# A nanobody against a Butyrivibrio DUF5666 protein

The target was a DUF5666 domain-containing protein from an unclassified Butyrivibrio, and the sequence used may represent just one of its domains.

Target sequence: MIICGRVEGKIIVADNTVMYNVLQGQEKHHVRSVGRQAAKDAIFLREGQSIEVQGSTEDKMLLAQESKIDIRRIKSGE

Starting nanobody: DVQLQESGGGLVQAGGSLRLSCAASGSTLLNYVAGWWRQAPGKEREFVARIFGDGDTLLADSVKGRFTISIDSAENTLALQMNRLKPEDTAVYYCFAYRRRLYWGQGTQVTVSS

Backbone model:
């Protein structure tokens, strides 16, 4: 399953897990990542971020196996 | 490029406080995603906190409410204020900065005795 949208609401980092919501149109997807993917997500995710998430559905949540985060311009000294 | 040097680690009793600093040179931290990771003996390293140049922060749930991350742009330093320390906070703490490449400091030991 692949979803595309924006990170909406708070991002929770607990143990080796990151949990967040992705708003795709009017659909809210509950997303969870673990392990190495969670490590990356903890560093790069922020609210409002455009994201593409690939994963499988588990317990009414998307278990993220890969995410593509657009960090083309971290709020840099552009 | 940026060079990072941690300081402020040490031995502290449970319930105590420490403030870690990470001095950056070569570039302003405001252009980076900056933060802290830690690694306890026999464990995989874990995320602690990160901050964007605009002040957006994220903390691991295990430290939320006890730790605060900040940047002093005038001194170009990243700080981690650690309060109500617990023995499980014992680890080597590493600062990092990311823009195009990931830069790490050498680490500073924090030991919390019970």

The site on the target combined a helical surface (Ala39, Ala42, Ile43, Phe44, Ile71, Ile74, Lys75), a short strand (Ile12 to Ala14) and nearby loop residues (Ile11, Asn16, Leu45, Arg46, Gly77). It was largely hydrophobic, with two basic side chains. Residues are numbered sequentially along each chain, without an antibody numbering scheme.

Binding was never measured: all structures and effects described here came from structure prediction. Each variant was built from, and compared with, the best design up to that point, called the incumbent. All mutations were in the nanobody.

## 1. Leu30→Ile/Arg100→Glu

With Leu30→Ile/Arg100→Glu, the nanobody ended up binding better in the prediction. Leu30, in CDR1, had only grazed target Lys75, and isoleucine made no lasting contact. Position 100, in CDR3, made none before or after, and nanobody Val33 lost its packing against target Ile74. The contacts therefore did not explain the gain, and neither mutation could be credited alone. This variant became the incumbent.

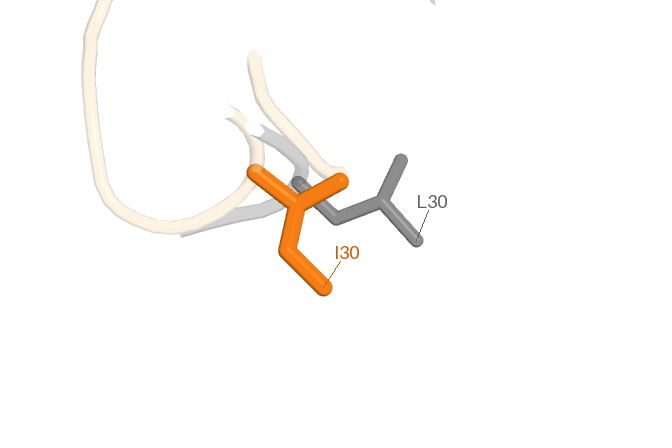
Leu30→Ile, with no target residue near enough to draw; in the close-ups, old side chains are gray, new ones orange and target residues blue. Each close-up shows one of several predicted models, with close polar atoms joined by dashes; some don't hold up in repeat predictions, and the text doesn't count them.

## 2. Tyr32→Ala

The Tyr32→Ala variant showed better predicted binding. Neither residue at this CDR1 position engaged the target consistently, so any benefit of removing the ring was presumably indirect, perhaps through the shape of the loop. Alanine was carried forward.

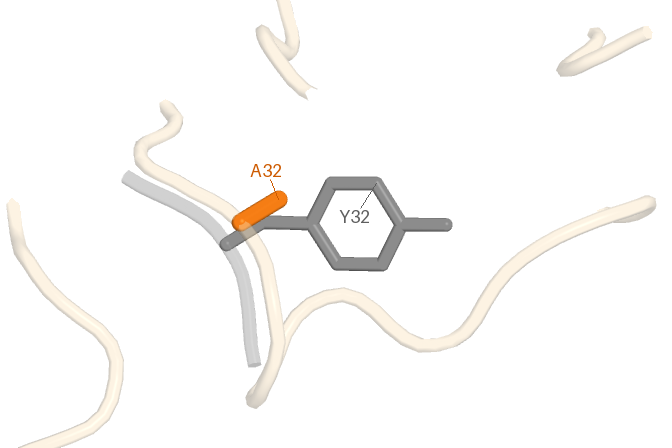
Tyr32→Ala, with no target residue close enough to appear.

## 3. Arg50→Glu/Tyr98→Leu

Predicted affinity following Arg50→Glu/Tyr98→Leu decreased sharply, and no reliable pose emerged. Arg50, in CDR2, had packed against target Ile43 and hydrogen-bonded to the backbone of Ile43 and Leu45, while Tyr98, in CDR3, had rested on target Phe44. Glutamate cannot donate hydrogen bonds as arginine does, and leucine lacks an aromatic face. Either loss could have been responsible, and both mutations were discarded.

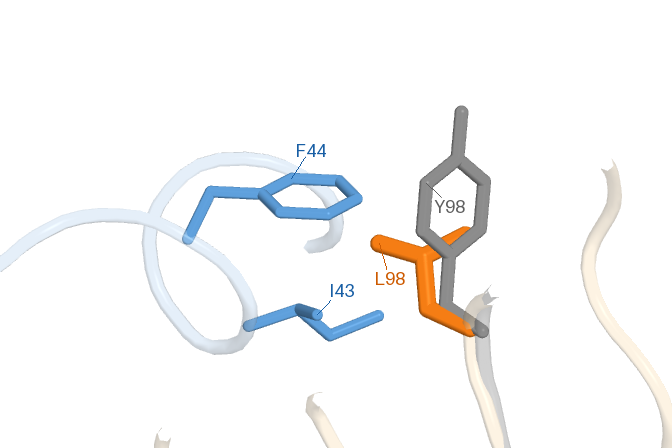
Tyr98→Leu beside target Ile43 and Phe44, with the variant superimposed on the incumbent's pose.

## 4. Leu58→Tyr/Tyr98→Arg

With Leu58→Tyr/Tyr98→Arg introduced, predicted affinity fell steeply, and the nanobody could not be placed with confidence. Leu58, in CDR2, had fitted against target Ile11, Val13 and Ala42. Tyrosine may have been too bulky there, while arginine at 98 may have been a poor partner for target Phe44. The two effects could not be separated, and the incumbent stood.

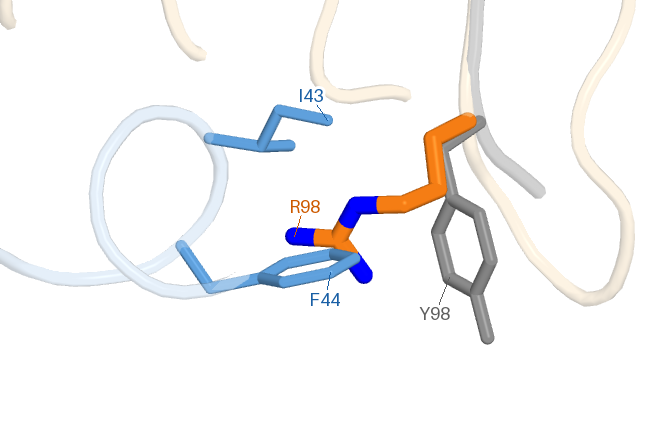
Tyr98→Arg near target Ile43 and Phe44, overlaid on the incumbent's pose.

## 5. Phe96→Pro/Leu102→Met

As for Phe96→Pro/Leu102→Met, the nanobody was predicted to bind far worse, with no dependable pose. Both original CDR3 residues had packed against target Ile43. Proline removes an aromatic ring and constrains the backbone, making it the likelier culprit, but methionine was not tested separately. Neither was kept.

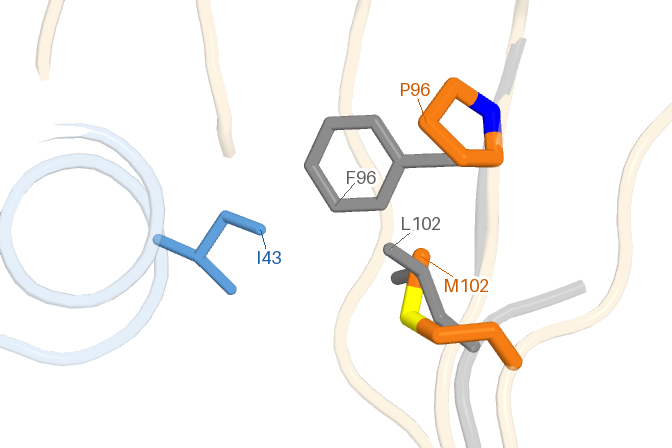
Phe96→Pro and Leu102→Met around target Ile43, overlaid on the incumbent's pose.

## 6. Thr28→Ser

The Thr28→Ser variant showed essentially unchanged predicted binding. This CDR1 position had no persistent target contact with either residue, so the lost methyl group apparently mattered little. Threonine stayed.

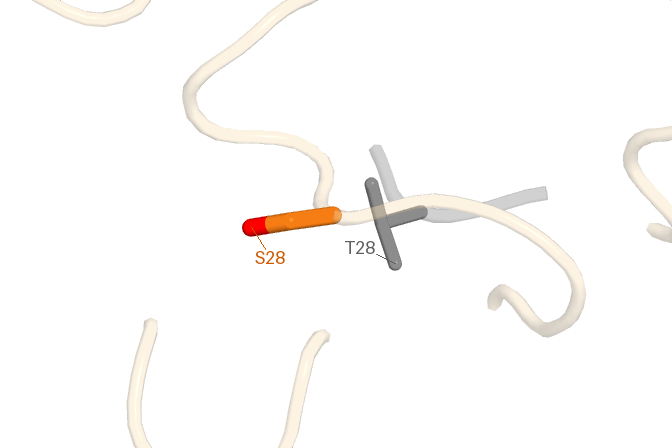
Thr28→Ser, with no target residue within drawing range.

## 7. Asp54→Gln

Relative to the incumbent, modelled affinity following Asp54→Gln decreased greatly. Asp54, in CDR2, had formed a salt bridge with target Arg46, whereas the longer, neutral glutamine found no stable partner. Polarity alone was evidently insufficient, which suggested a need for the negative charge. Aspartate was retained.

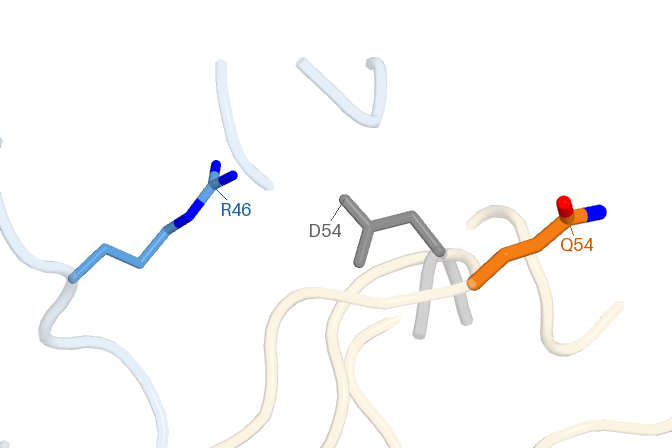
Asp54→Gln beside target Arg46.

## 8. Arg99→Val

With Arg99→Val introduced, predicted affinity rose. Arginine at this CDR3 position had made no sustained contact, but valine formed a hydrogen bond from its backbone to target Lys75. The side chain's role was probably indirect: removing a positive charge near the lysine, or adding a β-branched residue, may have let the loop settle closer. This variant became the incumbent.

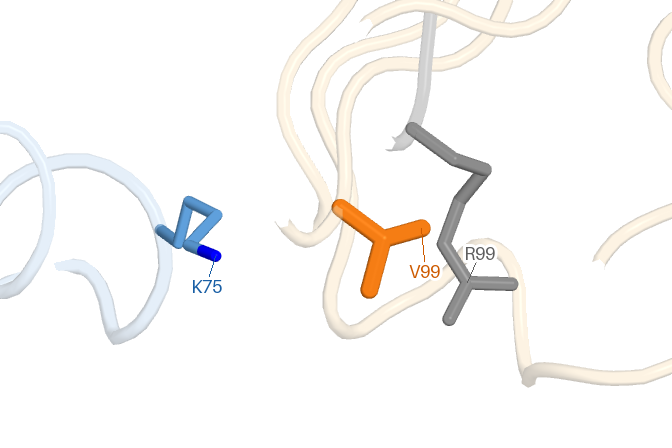
Arg99→Val beside target Lys75.

## 9. Phe52→Ile

As for Phe52→Ile, the nanobody ended up with weaker predicted binding. In the incumbent, this CDR2 phenylalanine lay against target Phe44, Arg46 and Ile74. Isoleucine kept the last two contacts but lost Phe44, suggesting that a smaller aliphatic group could not span the patch. It was not adopted.

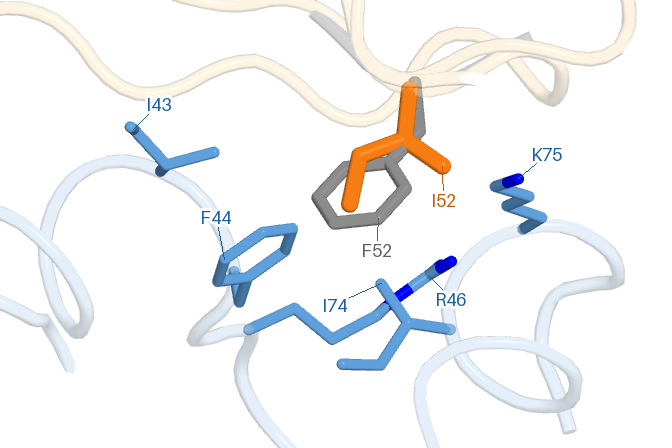
Phe52→Ile among target Ile43, Phe44, Arg46, Ile74 and Lys75.

## 10. Leu58→Phe

The Leu58→Phe variant showed much poorer predicted binding. The ring still touched target Ile11 and Val13, but exchanged Ala42 for Ile12, and nanobody Phe52 lost contact with target Phe44. The extra bulk may have shifted CDR2 away from the helix, despite preserving hydrophobicity. Leucine remained.

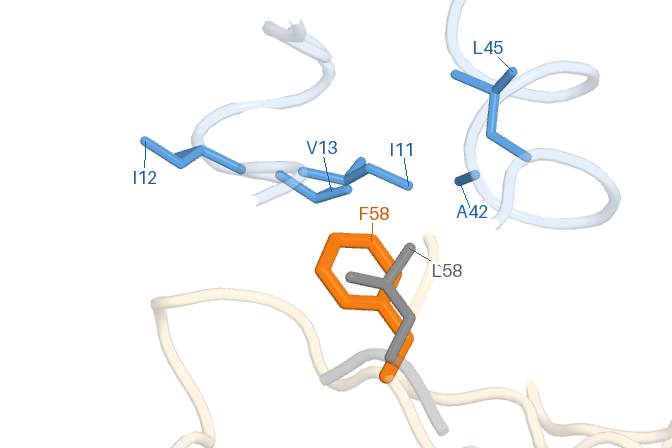
Leu58→Phe among target Ile11, Ile12, Val13, Ala42 and Leu45.

## 11. Leu58→Glu

Computed affinity following Leu58→Glu decreased drastically, and no credible pose was found. In leucine's place, a carboxylate would face target Ile11, Val13 and Ala42, whose side chains could not compensate it for the loss of water. That cost plausibly explained the result, and the incumbent stood.

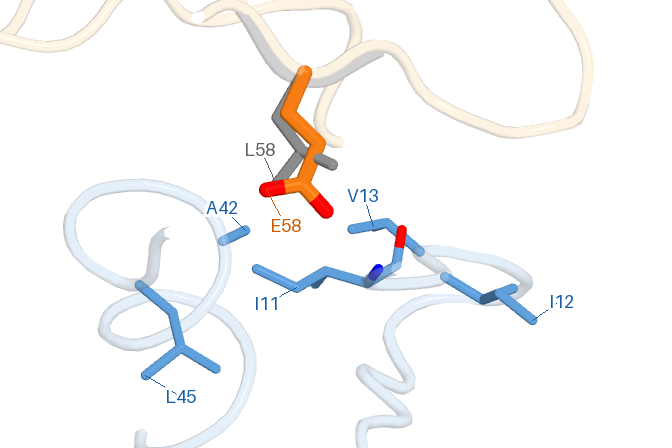
Leu58→Glu near target Ile11, Ile12, Val13, Ala42 and Leu45, overlaid on the incumbent's pose.

## 12. Arg50→Tyr/Leu58→Asp

With Arg50→Tyr/Leu58→Asp introduced, predicted affinity fell heavily, leaving the pose undetermined. Tyrosine was unlikely to reproduce arginine's hydrogen bonds to the backbone of target Ile43 and Leu45, and aspartate brought a charge to the nonpolar patch that leucine had covered. Since an acid at 58 had been damaging by itself, this variant said little about position 50. Both mutations were dropped.

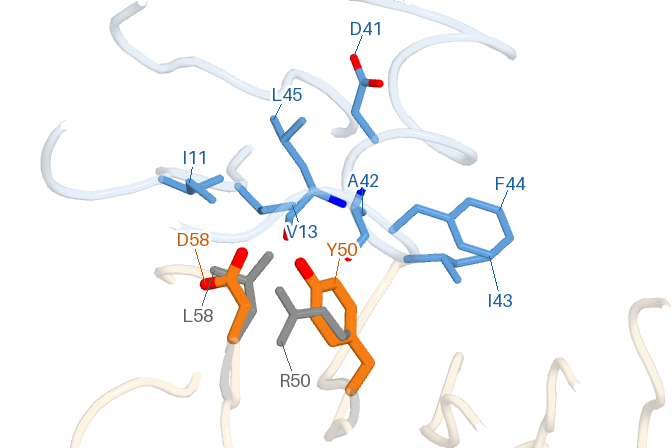
Arg50→Tyr/Leu58→Asp near target Ile11, Val13 and Asp41 to Leu45, overlaid on the incumbent's pose.

## 13. Val99→Ile

As for Val99→Ile, the nanobody was predicted to bind about as well as before. Isoleucine, also uncharged and β-branched, preserved the backbone hydrogen bond to target Lys75. Its additional carbon offered no evident advantage, and valine stayed.

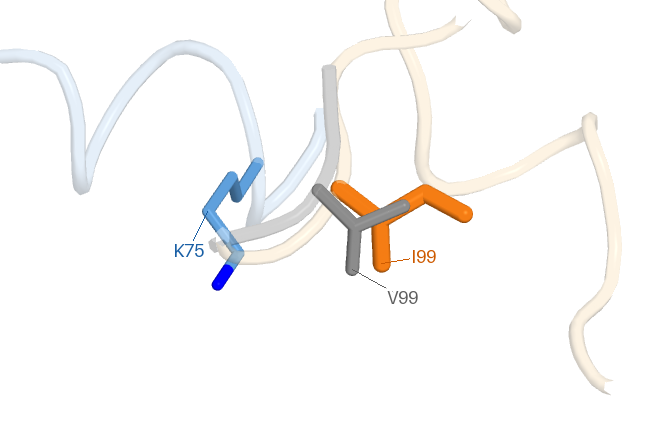
Val99→Ile beside target Lys75.

## 14. Glu100→Arg

The Glu100→Arg variant showed far poorer predicted binding and adopted no well-defined pose. Glu100 had no regular target contact, so no lost interaction accounted for this. Longer-range electrostatics might have, because restoring arginine reversed a charge in the vicinity of target Lys75. The result suggested that glutamate had contributed to the gain in variant 1, although the background had since changed. Glutamate was kept.

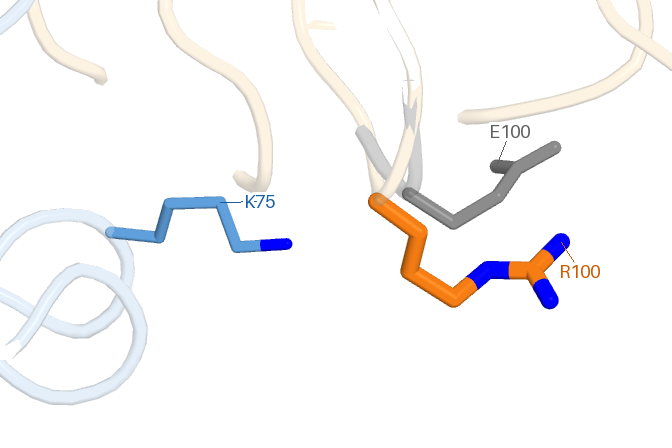
Glu100→Arg near target Lys75, overlaid on the incumbent's pose.

## 15. Ala34→Ser/Val99→Arg

Predicted affinity following Ala34→Ser/Val99→Arg decreased. Position 34, in CDR1, did not engage the target with either residue. With arginine back at 99, the backbone hydrogen bond to target Lys75 disappeared, as did a hydrogen bond between nanobody framework residue Glu44 and target Asn16. The decline mirrored variant 8 and pointed to arginine, although serine could have contributed. The incumbent was unchanged.

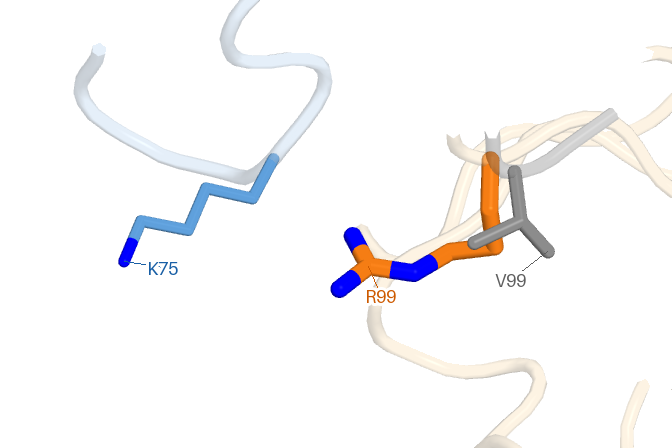
Val99→Arg beside target Lys75.

## 16. Tyr98→Met

With Tyr98→Met introduced, modelled affinity fell. In this incumbent, tyrosine packed against both target Phe44 and Ile71, but methionine reached only Phe44. The hydrogen bonds from nanobody Val99 to target Lys75 and from nanobody Glu44 to target Asn16 were also lost. The rigid ring may thus have helped position CDR3 as well as covering hydrophobic surface. Tyrosine was retained.

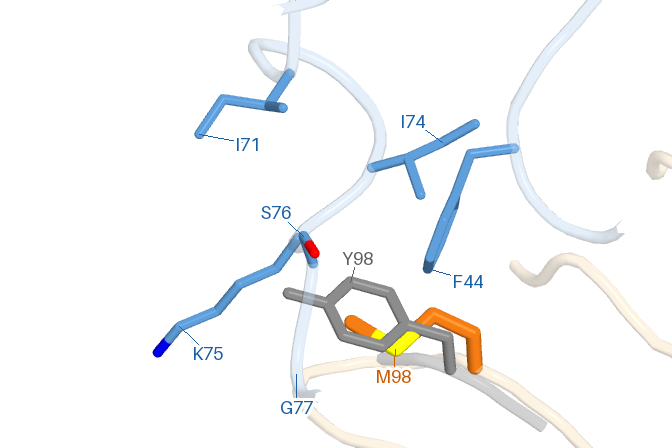
Tyr98→Met among target Phe44, Ile71 and Ile74 to Gly77.

## 17. Phe52→Arg

As for Phe52→Arg, the nanobody ended up binding far worse in the prediction, without a trustworthy pose. Phenylalanine had lain against target Phe44, Arg46 and Ile74. Arginine would put a positive charge beside Arg46 and cover the hydrophobic residues poorly, a likely double penalty. It was rejected.

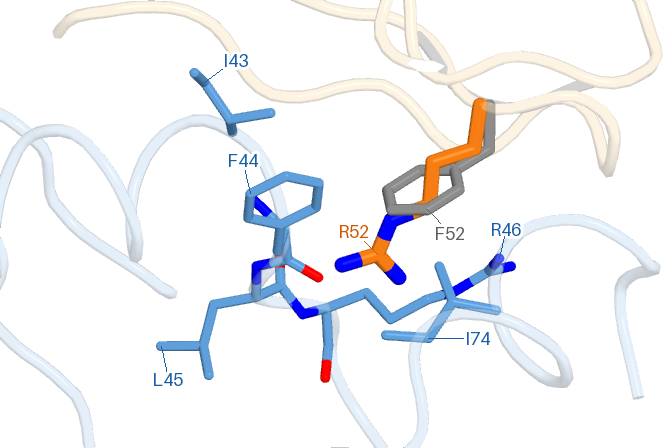
Phe52→Arg near target Ile43 to Arg46 and Ile74, overlaid on the incumbent's pose.

## 18. Phe52→Tyr/Phe96→Tyr

The Phe52→Tyr/Phe96→Tyr variant showed poorer predicted binding. Tyr52 still packed against target Phe44 and Arg46 and added a hydrogen bond to the Phe44 backbone, but lost Ile74. Tyr96 maintained contact with target Ile43, which nanobody Trp37 now also touched, while nanobody Glu44 lost its bond to target Asn16. The new contacts apparently did not offset the losses, though neither hydroxyl could be singled out. Both phenylalanines stayed.

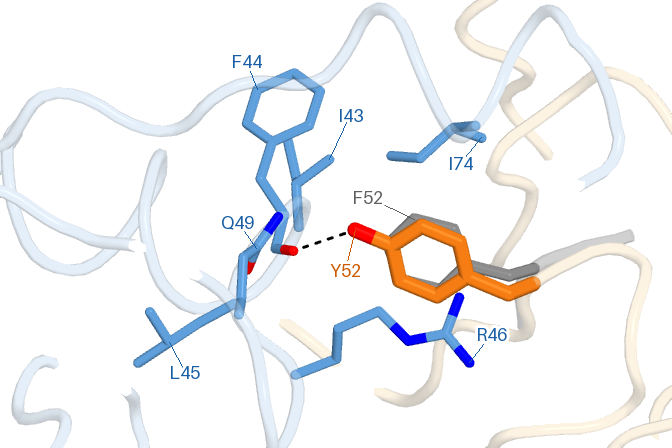
Phe52→Tyr among target Ile43 to Arg46, Gln49 and Ile74.

## 19. Phe52→Leu

Against the incumbent, predicted affinity following Phe52→Leu decreased. Like isoleucine, leucine held on to target Arg46 and Ile74 but gave up Phe44. Two differently branched side chains losing the same contact suggested that the reach of the flat ring mattered. Phenylalanine was kept.

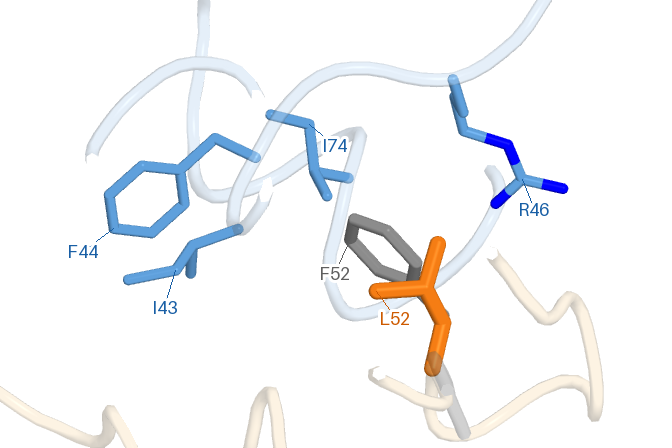
Phe52→Leu among target Ile43, Phe44, Arg46 and Ile74.

## The resulting design

The best design overall was variant 8, carrying Leu30→Ile/Tyr32→Ala/Arg99→Val/Arg100→Glu. It was predicted to bind far better than the starting nanobody, although its interface was modelled with only moderate confidence.

Final nanobody: DVQLQESGGGLVQAGGSLRLSCAASGSTLINAVAGWWRQAPGKEREFVARIFGDGDTLLADSVKGRFTISIDSAENTLALQMNRLKPEDTAVYYCFAYVERLYWGQGTQVTVSS

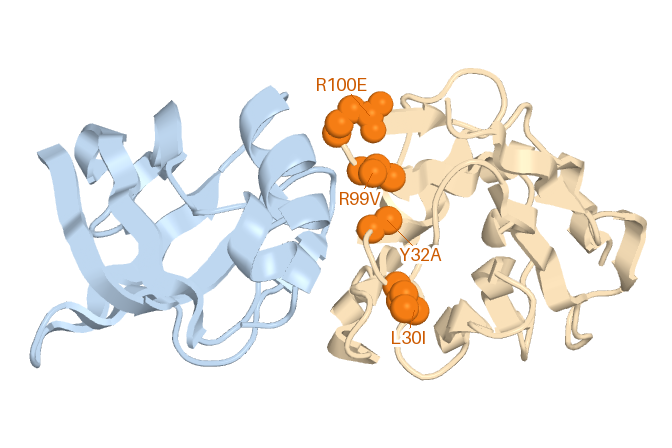
The whole final complex, with the target in pale blue, the nanobody in pale orange and side chains that differ from the start as orange spheres.

## What the target asked of a binder

The predictions favored preserving a closely fitted core while adjusting its periphery. In the nanobody's CDR2, they favored phenylalanine at 52 to span target Phe44, Arg46 and Ile74, aspartate at 54 to pair with Arg46, and leucine at 58 against Ile11, Val13 and Ala42. In CDR3, they favored tyrosine at 98 over target Phe44 and Ile71, valine or isoleucine at 99, and glutamate over arginine at 100.

Nanobody Arg50 bonded to the target backbone, and Phe96 and Leu102 covered target Ile43, but these were changed only in double mutants, leaving their individual importance uncertain. Other nanobody contacts were never varied: Val33, Trp37 and Phe47 supplied packing, Asp56 formed a second salt bridge to target Arg46, and Glu44 and Asp61 hydrogen-bonded to target Asn16 and Val13, respectively.

The predictions argued against bulk or negative charge at nanobody position 58, smaller aliphatic side chains at 52, a neutral replacement for Asp54 and loss of the ring at 98. They also disfavored arginine at 52, 99 and 100, consistent with repulsion from the target's Arg46 and Lys75.